User: What surface does this antibody Fv cover on its target, an Fe-S metabolism associated domain-containing protein from Verrucomicrobiota?

Target: MPPALQELIDFFEHLPESERRDNLISMAETVDAHAPQPGQSYEVEEVRKDPECADTVGIFLQQDEGGRVRFAVTLGPRVQTLTRALAAILCRGLNGCTAAEILAISPDFIPRIVGAELVRLRSQTVYYVLQRMKQAAENAIVKA

Starting design: VH: QVQLKESGPGLVAPSQSLSITCTVSGFSLTDYVINWVRQPPGKGLEWLGMISFNDYKAYNSALKSRLSISKDNSKSQVFLKMNSLHTDDTARYYCARVDDDNKDYWGQGTTLTVSS VL: DIQMTQSPASLSASVGETVTITCRASGNAYYALAWYQQKQGKSPQLLVYYADDLADGVPSRFSGSGSGTQYSLKINSLQPEDFGSYYCQHSVLLISTFGGGTKLEIK

Modelled complex:
């Protein structure tokens, strides 16, 4: 498990439910800090609307010289709080991973962050951003 | 087919405790979330809390210290309990199944009067 | 918790008129906003979900709109059966909040 992602898991997993909700809302409010930078080139850029989300989601991936990935995201105005929170969490938690490391990460951590109830009630949604980011990582390998 | 029906004591004294039962039919409580809502006479709707199919509970923060929601899946019953009743807890109490697919199912509600 | 401020509290209108009811959230609701109708002595009924989607069987004279913190329900060509109370509702991460309500009366 990447260190930054493990830190986020450890933070959320032990929160009382009301504090977990408040922190997920706060995390969602930070997602705009992960917008693509103007003029920056990204090796993978995929912007689309899928049934799993209420609006458009753009996934942007760049790599440094050592193959370390940085994600950026764009989110349409109807994207819900849960998806915004997960986008922010994953941008932070996967920062500096290689594409191979991203592909190896099991999704089993997601219930430890959002809680098992949200996973059951929103099962199509809670894995969506991770699936999109893994797809981008796979595309980055193929292009290399 | 999908039905919810609330039943309760009708009249309760202040400082006592309340239990209202929501009996459901046409679906299993292991598959759906049940919400509780109340409405004082002549006033608006107030969300009280919910219980999920795996017993997760969330409550209105203003009332959380006095509320408890539980269920018995085998009896198709959900229970709303409230302690330390005040006269302003006088209201019609509803249970509802609120789905993600543009459909809600509400009981008729049951009236609670808190009076000495 | 997100607070919902609904206005007006009461409204008088004639059949055939167009009315608008508004709801303001204390934080961005991201279109997670529903509208309910409650007729006298009856349980609430869903009219609009996701800010602008009509529930099944709701007449097209009802429409929802809005974004951010501001949302509206519009009723075109008001009919006799439209009188009653209206409530907005926002839900986020399993917590729900209703607006204070609007009583719509025939003039």
């Amino acid at each position: 498990m990447p260190p930054a992602l493990q830190e986020l898991i450890d933070f959320f997993e032990h929160l009382p439910e009301s504090e977990r909700r408040d922190n997920l809302i706060s995390m969602a409010e930070t997602v705009d800090a992960h917008a693509p930078q103007p003029g920056q080139s990204y090796e993978v850029e995929e912007v689309r609307k899928d049934p799993e989300c209420a609006d458009t989601v753009g996934i942007f991936l760049q790599q440094d010289e050592g193959g370390r990935v940085r994600f950026a995201v764009t989110l349409g105005p109807r994207v819900q709080t849960l998806t915004r929170a997960l986008a922010a969490i994953l941008c932070r938690g996967l920062n500096g991973c290689t594409a191979a490391e991203i592909l190896a990460i099991s999704p089993d951590f997601i219930p430890r962050i959002v809680g098992a109830e949200l996973v059951r009630l929103r099962s199509q949604t809670v894995y969506y951003v991770l699936q999109r980011m893994k797809q981008a990582a796979e595309n980055a390998i193929v292009k290399a | 087919q999908v039905q919810l029906k609330e039943s309760g004591p009708g009249l309760v004294a202040p400082s006592q405790s309340l239990s209202i039962t929501c009996t459901v039919s046409g679906f299993s409580l292991t598959d759906y979330v049940i919400n509780w809502v109340r409405q004082p006479p002549g006033k608006g709707l107030e969300w009280l809390g919910m219980i999920s199919f795996n017993d997760y509970k969330a409550y209105n923060s203003a009332l959380k210290s006095r509320l408890s929601i539980s269920k018995d899946n085998s009896k198709s019953q959900v229970f709303l309990k409230m302690n330390s009743l005040h006269t302003d807890d006088t209201a019609r109490y509803y249970c509802a199944r609120v789905d993600d697919d543009n459909k809600d199912y509400w009981g008729q509600g049951t009236t609670l009067t808190v009076s000495s | 918790d997100i607070q919902m401020t609904q206005s007006p509290a009461s409204l008088s209108a004639s059949v055939g008129e167009t009315v608008t009811i508004t709801c303001r959230a204390s934080g961005n609701a991201y279109y997670a906003l529903a509208w309910y109708q409650q007729k006298q002595g009856k349980s609430p009924q869903l009219l609009v979900y996701y800010a602008d989607d009509l529930a099944d069987g709701v007449p097209s004279r009802f429409s929802g709109s809005g974004s951010g913190t501001q949302y509206s329900l519009k009723i075109n060509s008001l009919q006799p059966e439209d009188f009653g109370s209206y409530y907005c509702q926002h839900s986020v991460l399993l917590i729900s909040t209703f607006g204070g309500g609007t009583k719509l009366e025939i003039k």

Advisor: It covers hydrophobic helix residues, including Ile25, Leu82, Leu118 and Leu121, bordered by charged side chains and the loop around Arg78. All structures and outcomes here are computed, not measured. Numbering is sequential along each chain, and residues without a heavy-chain or light-chain label are the target's.

User: Light-chain Gly27 has no steady target contact. What does Gly27 to Arg do?

Advisor: It is predicted to be strongly advantageous and is carried forward. The arginine reaches Ile25, hydrogen-bonds to Ser26 and forms a salt bridge with Glu29, which probably outweighs the contacts lost elsewhere.

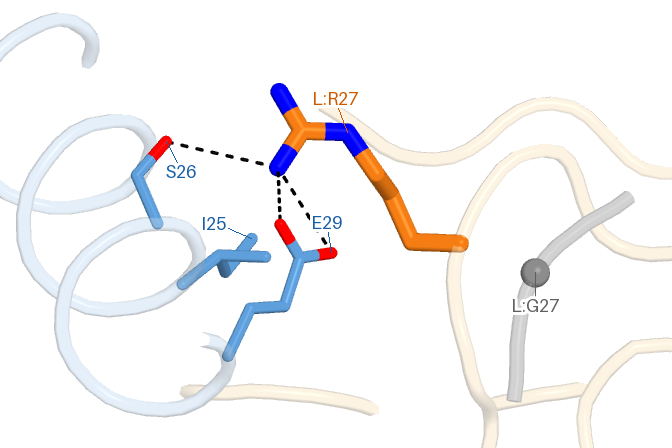
Light-chain Gly27 to Arg near Ile25, Ser26 and Glu29, with the old residue gray, the new orange and the target blue. Dashes in these pictures mark polar contacts in a single prediction; only those that persist from model to model count as bonds in the text.

User: Light-chain Tyr30 rests against Arg84 and shares a backbone hydrogen bond with Gln80. What about Tyr30 to Asn?

Advisor: The mutant ranks lower than the best design so far. Both contacts persist, so they do not explain the drop.

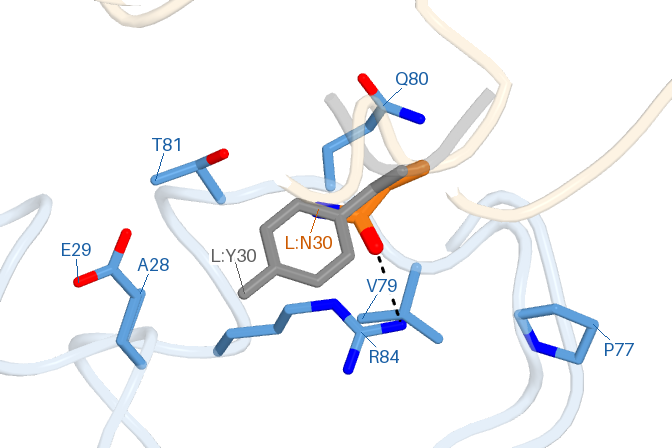
Light-chain Tyr30 to Asn near Gln80 and Arg84.

User: And light-chain Leu94 to His, where leucine touches Leu118 and Leu121?

Advisor: This is predicted to be tolerated, ranking about level, and is not kept. Histidine trades Leu118 for Arg122, perhaps an even exchange.

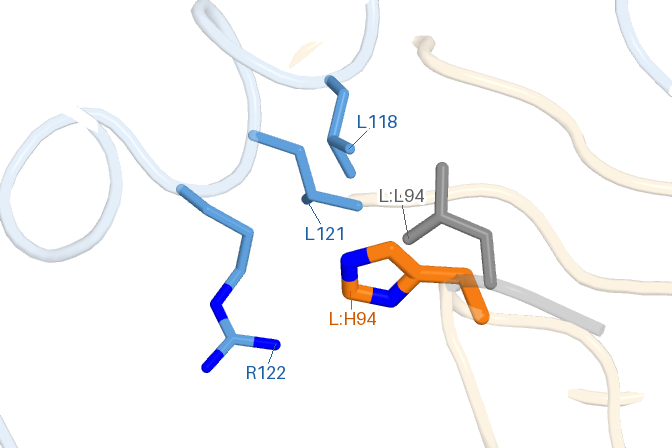
Light-chain Leu94 to His near Leu118, Leu121 and Arg122.

User: What about light-chain Tyr30 to Phe, at the Gln80 and Arg84 contact?

Advisor: It is computed to be unfavorable. The ring meets Ala28, Glu29 and Arg84, but the Gln80 bond disappears. Since asparagine also falls short, the site may prefer a ring and a polar tip together.

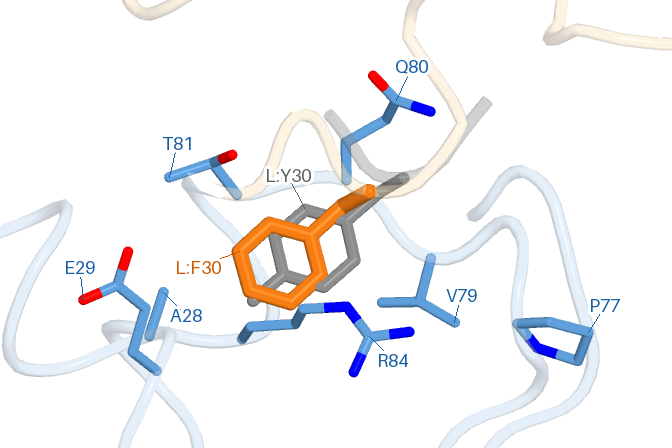
Light-chain Tyr30 to Phe near Ala28, Glu29, Gln80 and Arg84.

User: Light-chain Tyr31 lies against Pro77 and Arg78. How does Tyr31 to Ile fare?

Advisor: It ranks far lower. Isoleucine touches both residues, while Arg78 loses a backbone hydrogen bond to light-chain Tyr50 and pairs with light-chain Asp53. A flat ring probably fits proline and arginine better than a branched side chain.

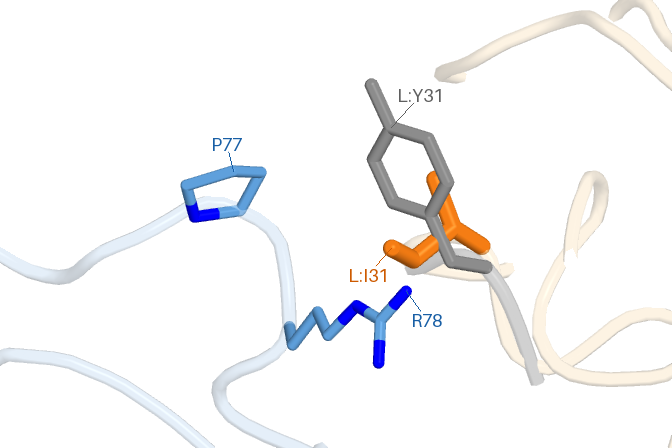
Light-chain Tyr31 to Ile near Pro77 and Arg78.

User: Suppose light-chain Tyr30 to Phe, beside Gln80 and Arg84, accompanies light-chain Leu93 to Val, amid Arg21, Leu24, Leu82 and Leu118?

Advisor: The pair is predicted to be severely damaging, and no reliable placement emerges. Valine may underfill the hydrophobic patch, but the phenylalanine is already a liability.

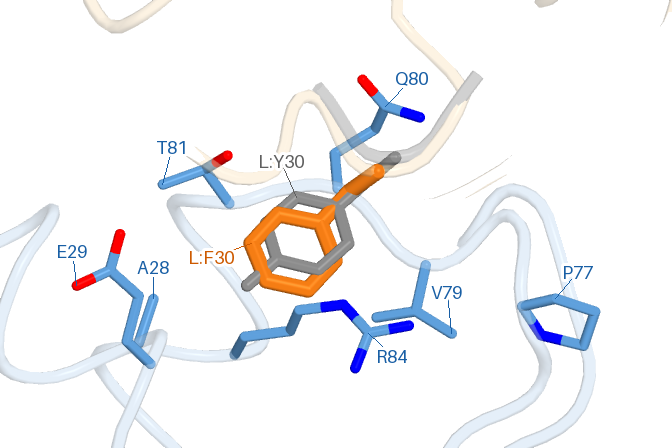
Light-chain Tyr30 to Phe, with Gln80 and Arg84 drawn.

User: What of light-chain Tyr31 to Arg, against Pro77 and Arg78?

Advisor: This is computed to be highly unfavorable, with an uncertain binding geometry. Losing the ring while adding positive charge near Arg78 is a plausible cause.

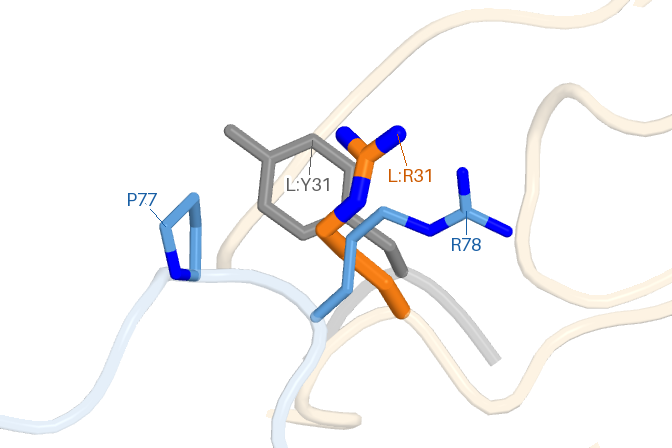
Light-chain Tyr31 to Arg, with Pro77 and Arg78 drawn.

User: How about light-chain Tyr30 to Asn, by Gln80 and Arg84, with light-chain Val92 to Ile, where valine touches Ile25 and Thr81?

Advisor: Together they rank much lower. Isoleucine keeps valine's partners, while asparagine holds Gln80 but loses Arg84. Either change could contribute.

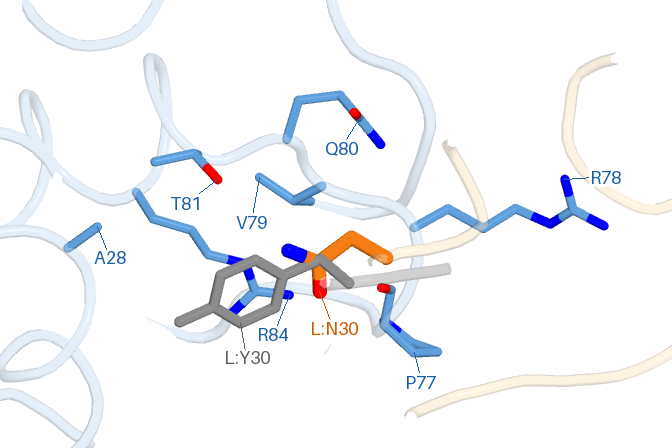
Light-chain Tyr30 to Asn near Gln80, Thr81 and Arg84.

User: And light-chain Val92 to Ile alone, against Ile25 and Thr81?

Advisor: That is predicted to be damaging. The contacts are unchanged and offer no explanation, though the extra carbon may crowd a snug site.

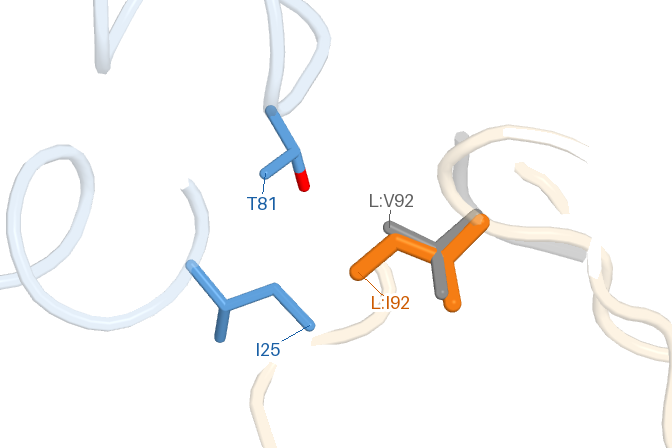
Light-chain Val92 to Ile near Ile25 and Thr81.

User: Heavy-chain Tyr56 hydrogen-bonds to Glu17 and touches Glu117 and Leu121. What if Tyr56 to Phe joins light-chain Tyr31 to Lys, beside Pro77 and Arg78?

Advisor: The mutant ranks lower. Phenylalanine contacts Glu117 and Arg120 but cannot bond to Glu17, and lysine brings like charge close to Arg78. Both may cost something.

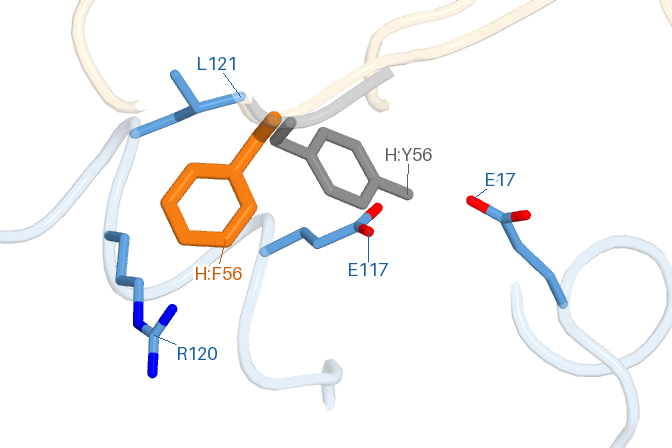
Heavy-chain Tyr56 to Phe near Glu17, Glu117, Arg120 and Leu121.

User: Consider light-chain Val92 to Ala, by Ile25 and Thr81, plus light-chain Leu93 to Phe, among Arg21, Leu24, Leu82 and Leu118.

Advisor: The combination is computed to be very unfavorable, leaving the complex poorly defined. Shrinking one side chain and enlarging its neighbor may spoil the fit, though their effects cannot be separated.

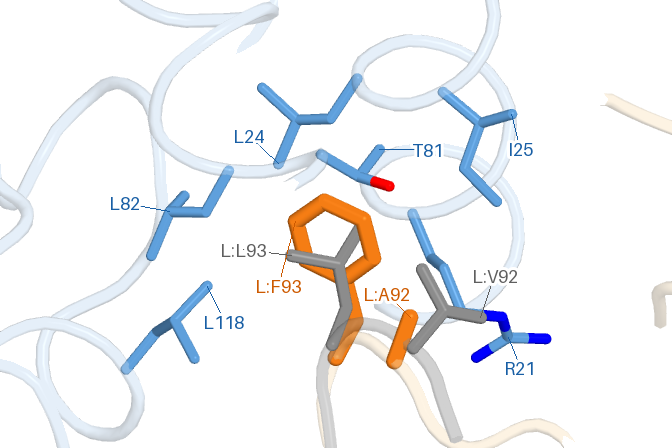
Light-chain Val92 to Ala and Leu93 to Phe, with Leu24, Ile25, Thr81 and Leu82 drawn.

User: Light-chain Asn28 grazes Glu29. What about Asn28 to Gly with light-chain Tyr30 to Met, at Gln80 and Arg84?

Advisor: This ranks far lower, without a dependable model of the interface. Glycine may loosen the loop, and methionine lacks tyrosine's ring and hydroxyl.

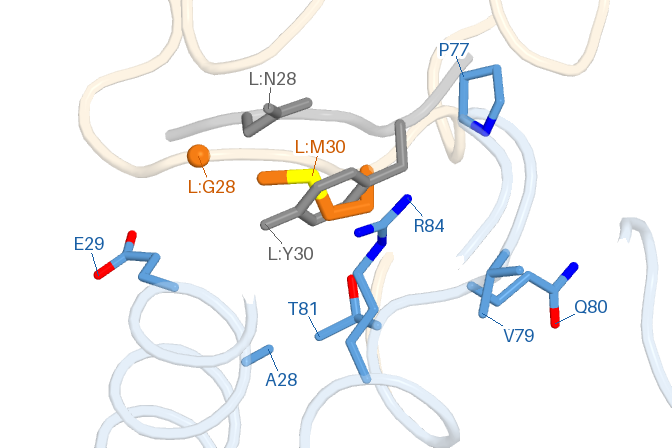
Light-chain Asn28 to Gly and Tyr30 to Met, with Glu29, Gln80 and Arg84 drawn.

User: Heavy-chain Asn54 only brushes Arg120. What does Asn54 to Phe do?

Advisor: It is computed to be favorable and joins light-chain Arg27 in the best design so far. The ring lies across Glu117, Arg120 and Leu121, probably burying the leucine and the nonpolar stems of its charged neighbors.

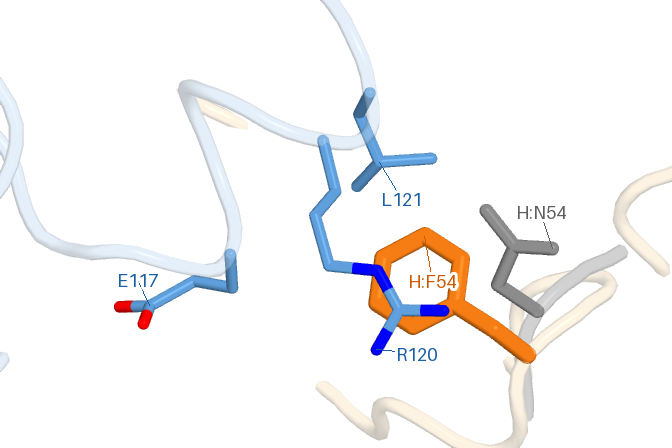
Heavy-chain Asn54 to Phe near Glu117, Arg120 and Leu121.

User: What about heavy-chain Tyr56 to Glu, where tyrosine bonds to Glu17 and touches Glu117, with light-chain Ile95 to Val, against Arg21?

Advisor: The pair is predicted to be advantageous, and both are kept. Glutamate forms a salt bridge with Arg21 and a backbone hydrogen bond with Glu117, while valine scarcely reaches Arg21. Heavy-chain Asp31 also pairs with Arg120, and heavy-chain Ser52 bonds to Glu117. These gains may offset placing an acid near Glu17 and Glu117.

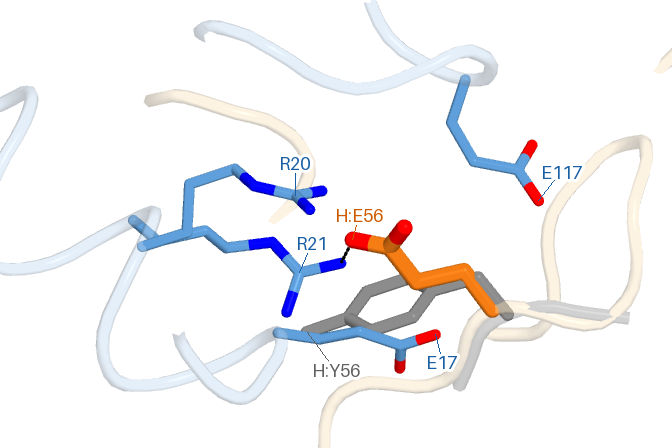
Heavy-chain Tyr56 to Glu near Glu17, Arg21 and Glu117, with the old binder laid onto the new pose.

User: And heavy-chain Glu56 to Tyr, at that contact with Arg21, Glu17 and Glu117?

Advisor: The reversal ranks lower. Tyrosine regains the Glu17 bond, but this position's salt bridge goes, along with the gains at heavy-chain Asp31 and Ser52. Because light-chain Val95 remains, glutamate itself appears to help.

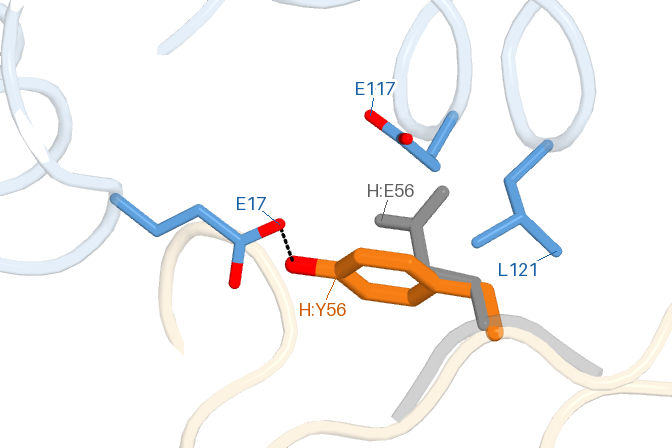
Heavy-chain Glu56 to Tyr near Glu17, Glu117 and Leu121, with the old binder laid onto the new pose.

User: Heavy-chain Phe53 touches Glu117, Arg120 and Leu121, with a backbone hydrogen bond to Glu117. What about Phe53 to Tyr?

Advisor: It is predicted to be damaging. Tyrosine retains only Leu121, and heavy-chain Asp31 loses Arg120, suggesting that the hydroxyl displaces the ring.

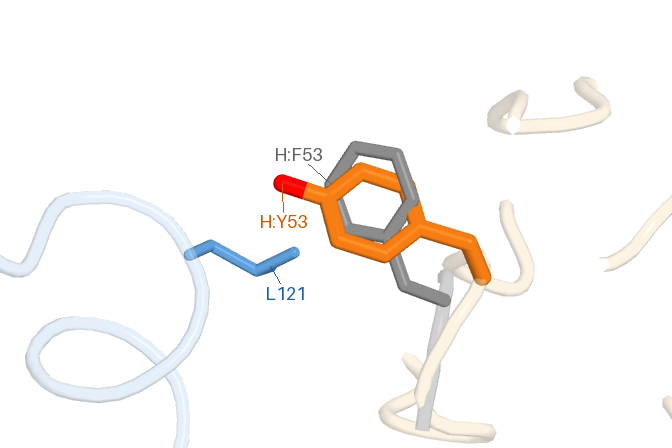
Heavy-chain Phe53 to Tyr near Leu121, with the old binder laid onto the new pose.

User: Which design is best overall?

Advisor: The one with light-chain Arg27 and Val95 and heavy-chain Phe54 and Glu56. It ranks far higher than the start, with a confidently predicted interface.

Final design: VH: QVQLKESGPGLVAPSQSLSITCTVSGFSLTDYVINWVRQPPGKGLEWLGMISFFDEKAYNSALKSRLSISKDNSKSQVFLKMNSLHTDDTARYYCARVDDDNKDYWGQGTTLTVSS VL: DIQMTQSPASLSASVGETVTITCRASRNAYYALAWYQQKQGKSPQLLVYYADDLADGVPSRFSGSGSGTQYSLKINSLQPEDFGSYYCQHSVLLVSTFGGGTKLEIK

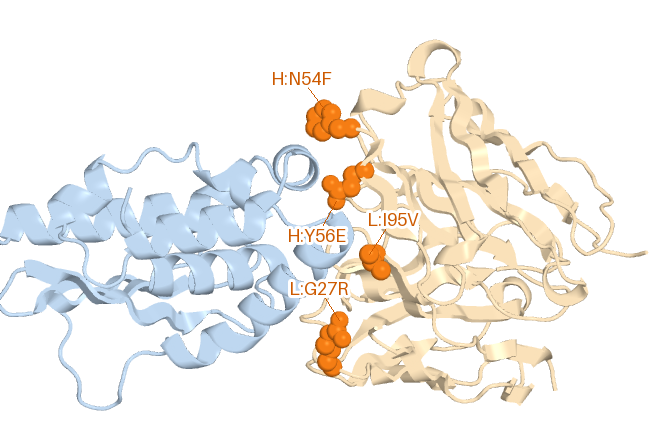
The final complex, with the target pale blue, the binder pale orange and changed side chains as orange spheres.

User: What does this target want from a binder?

Advisor: The predictions favor a hydrophobic center with matched charges around it. Light-chain Val92 and Leu93 cover the patch around Ile25 and Leu82, light-chain Tyr30 meets Gln80 and Arg84, and light-chain Tyr31 meets Pro77 and Arg78. Heavy-chain Phe53 and Phe54 supply rings along the Glu117 helix. At the rim, light-chain Arg27 pairs with Glu29 and heavy-chain Glu56 with Arg21, while light-chain position 94 accepts leucine or histidine.

They disfavor replacing light-chain Tyr30 or Tyr31, putting positive charge beside Arg78, or adding a hydroxyl to heavy-chain Phe53. Resizing light-chain Val92 or Leu93 also looks risky, although the evidence for Leu93 comes only from paired changes.